Tuning a minibinder to a bacterial DUF1642 protein

A phenylalanine on a loop of the target, a bacterial DUF1642 domain-containing protein, lay against two helices of the 93-residue starting binder. All structures and binding outcomes here were computed from models, not measured.

Target: MKLRNEIEPDFETAEKRYPEVLKLILDYTEWCDEHGDEDSSEYKKLEDKLHTMTGKEMSRFNLWEWWEGEGAEYLSFNISLPDPQRIEGITKDELAEIVRRMSTFEIPDPNDQSFKGMFYNYICSGSDYFLDFLKMNFKGYHIKLFQSYKDKDGNYYEYSQEEITDTLWKGGRNHNTVKK

Starting binder: MKFEKLKKVIEILKEFYSEEIEDDEILEFLNEFEKEVEEAEKSGEMTEIEMLQKFLEELRKPFGFNNRALFYIYLLWRNGGKYKGYLSKLRSN

Modelled complex:
Amino acid sequence: MKLRNEIEPDFETAEKRYPEVLKLILDYTEWCDEHGDEDSSEYKKLEDKLHTMTGKEMSRFNLWEWWEGEGAEYLSFNISLPDPQRIEGITKDELAEIVRRMSTFEIPDPNDQSFKGMFYNYICSGSDYFLDFLKMNFKGYHIKLFQSYKDKDGNYYEYSQEEITDTLWKGGRNHNTVKK
Amino acid sequence: MKFEKLKKVIEILKEFYSEEIEDDEILEFLNEFEKEVEEAEKSGEMTEIEMLQKFLEELRKPFGFNNRALFYIYLLWRNGGKYKGYLSKLRSN
């Protein structure tokens, strides 16, 4: 199911930003390998540049040790993708679709080399994007809704898509408290 | 058909679940699945992607792997066993 443009991750903006963001990340690593950055002055310049491009606070990211994290490509995608927003009038069907995406894992098609094909699976399964969307928009959000549990017999269970959707829906939607 | 990347991921997970988590049930599964991988190499019936899909599906329900954990195992596979920091994401809770 396609969601409203305001709900869908903004792949168009991310794709426009991504090549320059990736280049900046890799160039900084190369600079450090050649010269070091003992006083962090080049790191701060990188943060300022990325903040100017995206409007994001760069303290949220580790721009240096990306090989210890998600890698340069997924880091650059996270920086490039606009954050989720609080949305008026979210329907239960729209919520159910978001929960379905977060609950379904498919290995990316190796023949799909499009930008969306490269990063869609990461948004749905690996990143916090939809978790942040739900936290922002639903009063009943709790990370425990998305965790696996072990019962007294040692069997694993998790909440079903329907259980997660119903819990979030019954908890009510957050409303935008600031006029547009 | 050589399943080198999948074999490496299985080896890494066996080490992790023998040393850090100490989960005998998942270790037994990993050992049995490794035998399936070796058999599939000889038969030539499956691609590595198909075998990876089977591996991830068999981890999900019996062993409590959610989508995030499966995604990080996929990334470990895709990156040839690099970025072992992803293993910290498999500690559910």

That phenylalanine, target F105, met L56 on binder helix 3 and N67, L70, F71 and Y74 on helix 4. Each round edited the current lead, initially the starting design. Edits always name binder residues.

Round 1 made F71→I + Y83→F + G85→D. Binder F71 lay among target Y74, F105, N121, Y122, S125 and G126, while Y83 rested on target W67 and G85 grazed target E68. With these edits applied, predicted binding was reduced. F83 kept its contact and D85 settled against target E68 and G69, but I71 missed both target tyrosines. The smaller side chain may have underfilled this aromatic pocket.

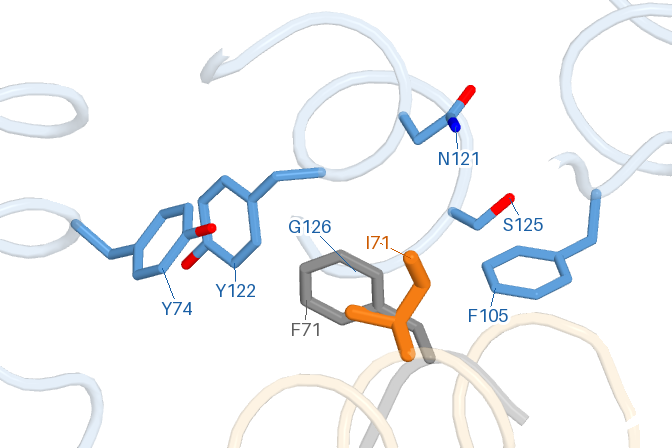
F71→I among target Y74, F105 and Y122, with the old side chain gray, the new one orange and target residues blue. Here and below, any dashes link polar atoms that lie close in one sampled model; the text follows the consensus of the predictions, so the two can differ.

Round 2 tried I49→A + R60→Y + R68→D. Binder I49 skimmed target I107, R60 formed a salt bridge with target E158, and R68 bonded to target D128 and the S127 backbone. Predicted binding dropped sharply, and the binder could not be placed reliably. Aspartate may have been repelled by target D128, though no edit was tested alone.

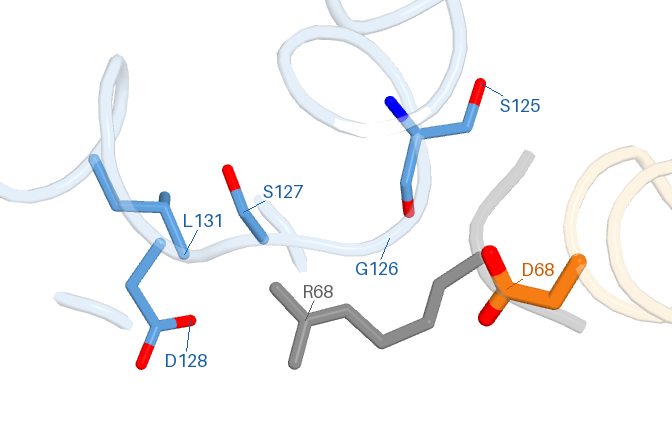
R68→D near target S127 and D128.

Round 3 introduced K61→N + Y72→D + Y83→D. Binder K61 brushed target Y156, Y72 hydrogen-bonded to the target G126 backbone, and Y83 lay on target W67. Computed binding strength seemed level with the current lead. None of the new residues held a steady contact. The old contacts were perhaps dispensable, or offset as binder F63 settled on target Y156 and N67 bonded to target S125.

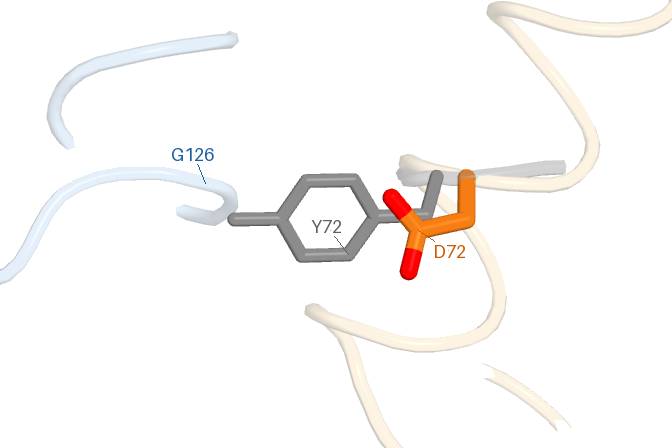
Y72→D beside target G126.

Round 4 combined L56→F + G64→R + N67→L. Binder L56 touched target F105 and I107, the G64 backbone bonded to target S148, and N67 bonded to the target backbone at M102 and T104. The modelled target was engaged about as well as by the current lead. F56 kept the same partners, R64 leaned on target Y156, and L67 fitted along target M102 to F105. Nonpolar contact apparently could stand in for those hydrogen bonds.

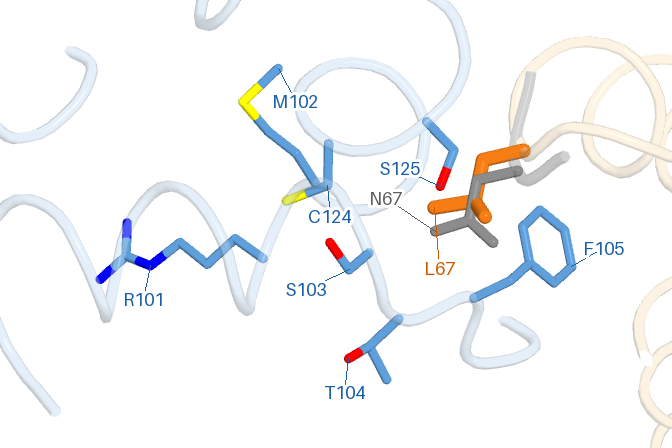
N67→L along target M102 to F105.

Round 5 made R60→N + F63→T + Y74→K. Binder R60 paired with target E158, F63 grazed target Y156, and Y74 covered target F105, I107 and P108. With these edits applied, predicted binding was greatly reduced. No trustworthy complex emerged. Replacing a ring with a charge on that hydrophobic loop was a plausible cause, though the other edits may have contributed.

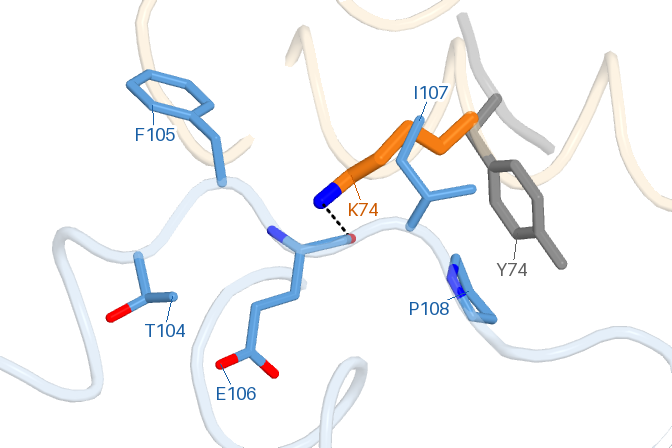
Y74→K near target F105, I107 and P108.

Round 6 tested L75→K + Y83→H + Y86→L. Binder L75 touched target Y74, Y83 touched target W67, and Y86 lay over target G69 and E70. Predicted binding stayed level. K75 still met target Y74 and added a hydrogen bond to the E70 backbone, perhaps compensating as H83 loosened and L86 lost contact.

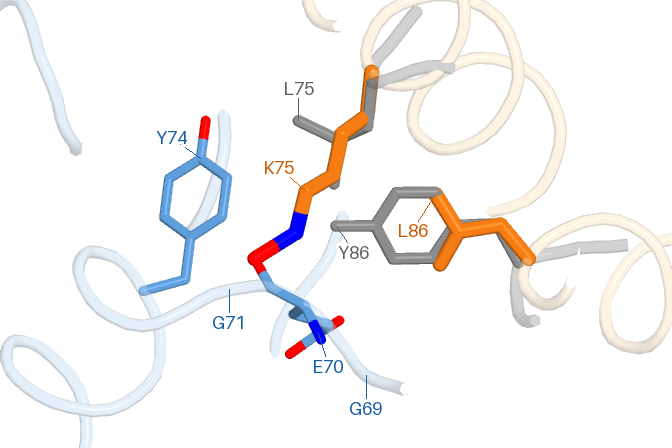
L75→K and Y86→L near target G69, E70 and Y74.

Round 7 brought K61→F + R68→L + F71→Y. Binder K61 brushed target Y156, R68 held target S127 and D128, and F71 occupied its pocket. Computed binding strength seemed lower than for the current lead. F61 remained marginal, and L68 traded polar bonds for contact with target G126. Y71 hydrogen-bonded to target Y74 but left G126, suggesting that the added hydroxyl shifted the ring unfavorably.

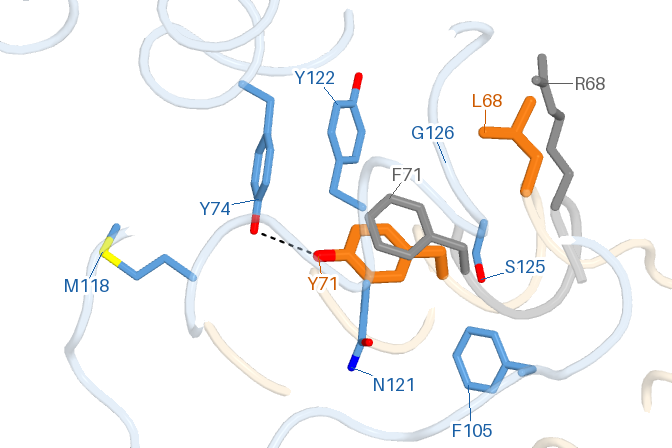
F71→Y and R68→L near target Y74, F105, Y122 and G126.

Round 8 made E20→V + P62→K + Y83→Q. Binder E20 had no steady partner, P62 skimmed target Y156, and Y83 rested on target W67. The target was predicted to be engaged as well as by the current lead. V20 stayed clear, while K62 and Q83 made only glancing contacts, as might be expected of peripheral positions.

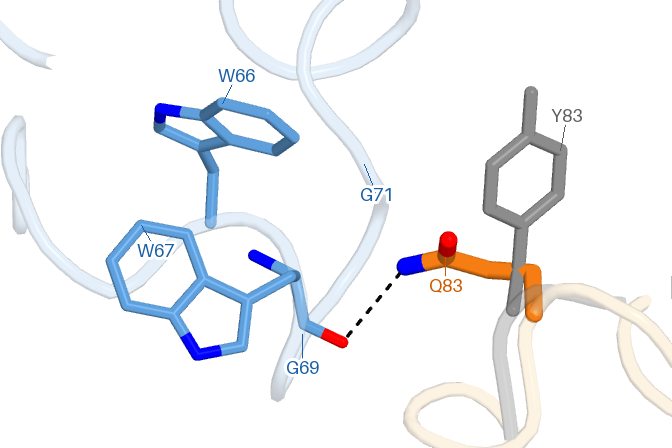
Y83→Q near target W66 and W67, with the old binder laid onto the new pose.

Round 9 tried L52→W + L56→M + F71→E. Binder L52 and L56 shared target I107, and both L56 and F71 touched target F105. With these edits applied, predicted binding was reduced. W52 kept target I107 but M56 lost it, and E71 no longer reached target Y74 or S125. A carboxylate probably suited the aromatic pocket poorly. All three replacements of F71 had now accompanied a predicted decline, though always alongside other edits.

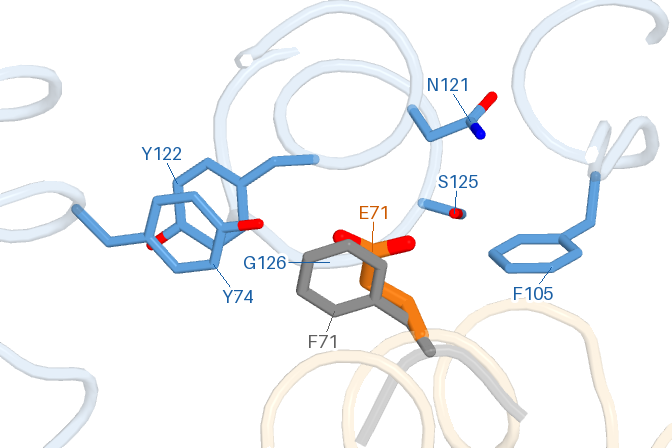
F71→E among target Y74, F105 and Y122.

Round 10 combined I49→E + P62→V + F63→Y. Binder I49 grazed target I107, and P62 and F63 grazed target Y156. Modelled binding stayed level. The replacements touched the same residues just as lightly, so their chemistry probably mattered little.

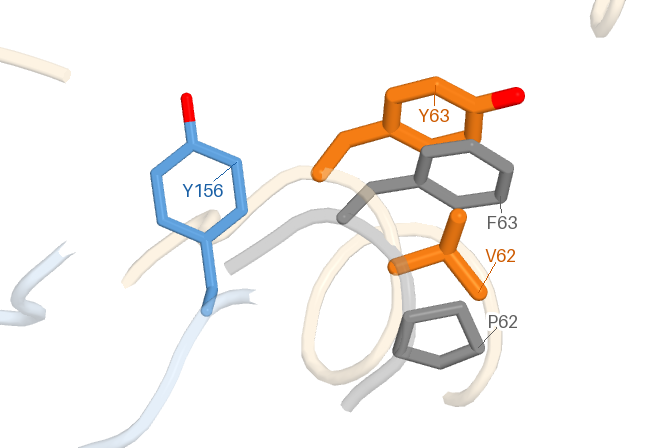
F63→Y and P62→V beside target Y156.

Round 11 introduced G64→P + N66→D + Y86→H. The binder G64 backbone bonded to target S148, N66 brushed target F146 and S148, and Y86 covered target G69 and E70. Computed binding strength seemed level with the current lead. P64 moved against target Y156 and D66 lost contact. H86 kept tyrosine's partners and bonded to the target G69 backbone, apparently serving as a similar polar ring.

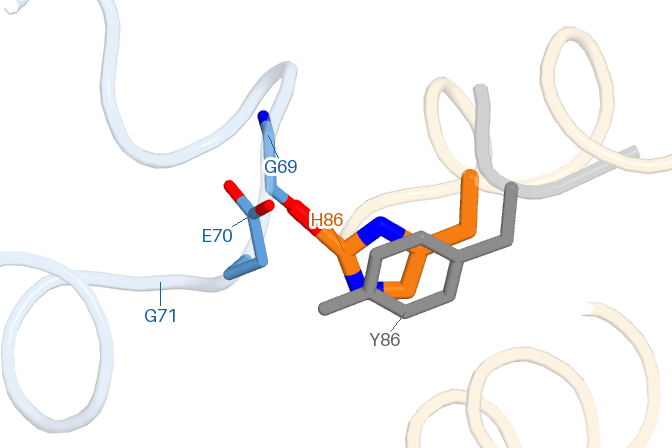
Y86→H beside target G69 and E70.

Round 12 made R60→E + R68→A + L70→A. The binder arginines paired with target E158 and D128, and L70 touched target F105. The modelled target was engaged about as well as by the current lead. Both salt bridges vanished and E60 faced a like charge, while A70 still reached target F105. A new salt bridge from binder K89 to target E70 may have compensated. Neither arginine appeared essential, so their removal alone could not readily explain the earlier declines.

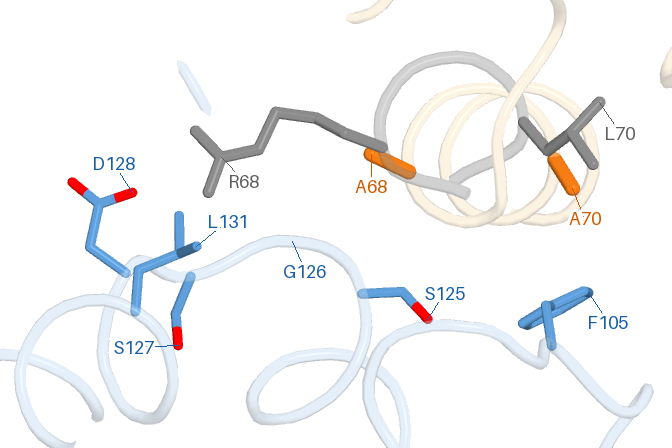
R68→A and L70→A near target F105, S125 and D128.

Round 13 tested L56→K + R68→Q + R78→G. Binder L56 lay on target F105 and I107, R68 held target S127 and D128, and R78 hydrogen-bonded to target Y74. With these edits applied, predicted binding was greatly reduced. The model found no dependable placement. Since position 68 had tolerated alanine, likelier causes were lysine on the hydrophobic loop or glycine destabilizing helix 4.

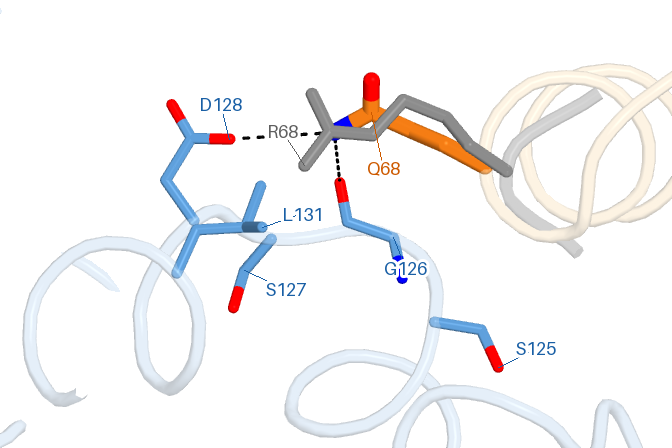
R68→Q near target S127 and D128.

Round 14 tried F63→K + L70→Q + Y83→K. Binder F63 skimmed target Y156, L70 touched target F105, and Y83 touched target W67. Predicted binding rose, and this design became the current lead. K63 remained marginal, Q70 kept target F105, and K83 had no steady partner. Elsewhere, binder R60 bonded to the target S103 backbone, N67 bonded to target S125, and K89 met target E70, while R68 lost its polar bonds. A small repositioning may have helped, but no single edit could be credited.

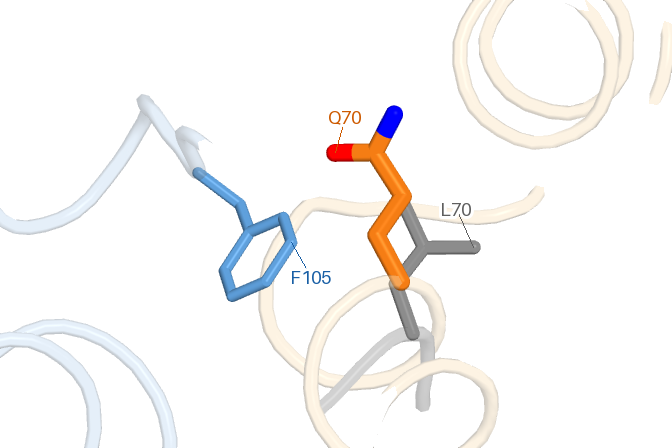
L70→Q against target F105.

Round 15 added E25→D + P62→N + N67→A. Binder E25 and P62 brushed target G154 and Y156 respectively, while N67 lay along target S103 to F105 and bonded to target S125 and the M102 backbone. Computed binding strength seemed higher than for the current lead, and these edits were also carried forward. D25 and N62 grazed target Y156, A67 sat against target S103 and T104, and binder N66 gained a bond to the target F146 backbone. Alanine favors helices and may have eased the fit, although its effect was not isolated.

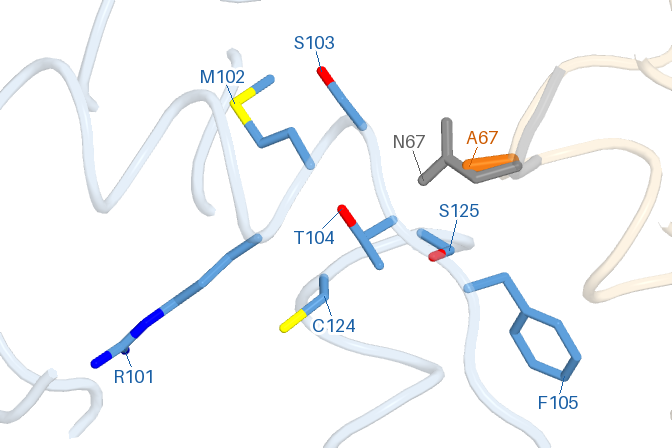
N67→A beside target S103, T104 and F105.

Round 16 made D25→E + N62→H + N66→Q. Binder D25 and N62 skimmed target Y156, and N66 bonded to the target F146 backbone. The target was predicted to be engaged worse than by the current lead, which was retained. E25 and H62 lost contact, Q66 switched to target E158, and the bond from binder G64 to target S148 disappeared. The longer amide may have unsettled this binder loop.

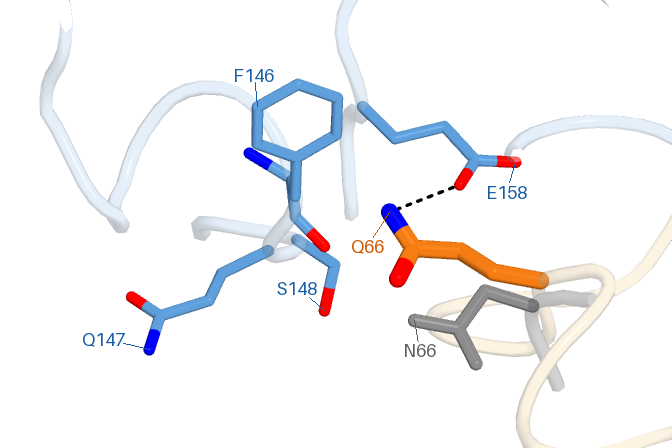
N66→Q near target F146, S148 and E158.

Round 17 combined L75→M + S88→K + S92→V. Binder L75 touched target Y74, and neither serine had a steady partner. With these edits applied, predicted binding was maintained, and the lead stayed in place. M75 kept leucine's contact, K88 grazed target E68, and V92 stayed clear. Binder R68 regained its salt bridge as Y72 lost its hydrogen bonds, possibly an even exchange.

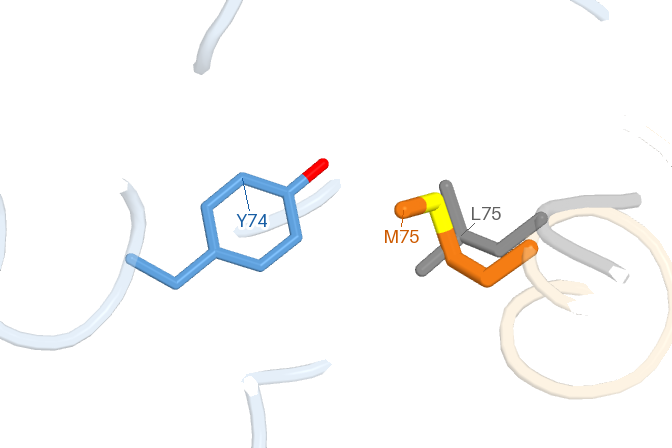
L75→M against target Y74.

Round 18 tried I49→V + Q53→A + S88→K. Binder I49 and Q53 both rested on target I107, and S88 lay free. Modelled binding stayed level, so the edits were not kept. V49 held target I107, A53 only brushed it, and K88 again grazed target E68. This edge of the hydrophobic patch seemed to tolerate smaller side chains.

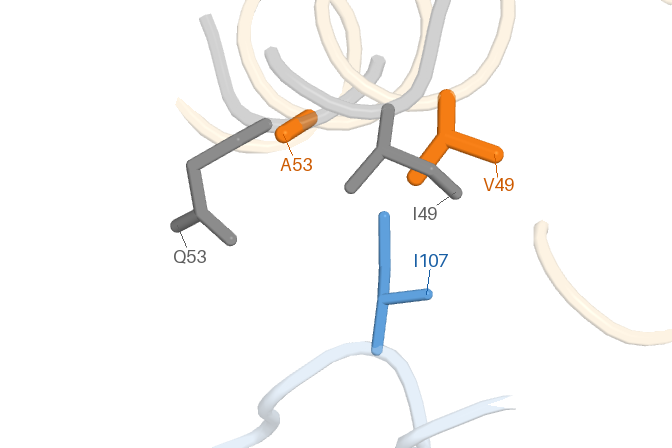
I49→V and Q53→A beside target I107.

The best design came from round 15 and carried E25→D + P62→N + F63→K + N67→A + L70→Q + Y83→K. Its interface was modelled with confidence, and its predicted binding was far better than at the start.

Final binder: MKFEKLKKVIEILKEFYSEEIEDDDILEFLNEFEKEVEEAEKSGEMTEIEMLQKFLEELRKNKGFNARAQFYIYLLWRNGGKKKGYLSKLRSN

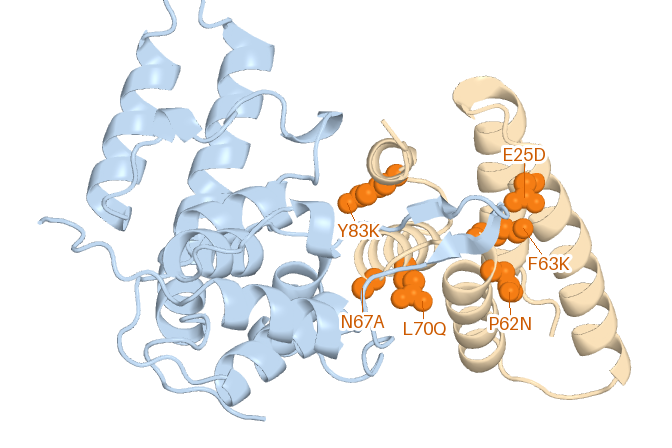
The final complex, with the target pale blue, the binder pale orange and side chains differing from the start as orange spheres.

The predictions favored a hydrophobic core: phenylalanine at binder position 71 among target Y74, F105 and Y122, tyrosine at 74 across target F105, I107 and P108, and leucine or phenylalanine at 56 against target F105 and I107. Binder positions 49, 52 and 53 completed the cover over target I107. Beside this core, the preferred combination had alanine at binder position 67, glutamine at 70 and asparagine at 66, the last reaching the target F146 backbone. Binder R60 and K89 complemented target E158 and E70, though individual salt bridges seemed exchangeable, and binder positions 62 and 83 accepted varied side chains. With the caution that every edit was tested in a group, the predictions favored avoiding charges at binder positions 56, 71 and 74, any replacement of F71, aspartate at 68, a longer amide at 66 and glycine within helix 4.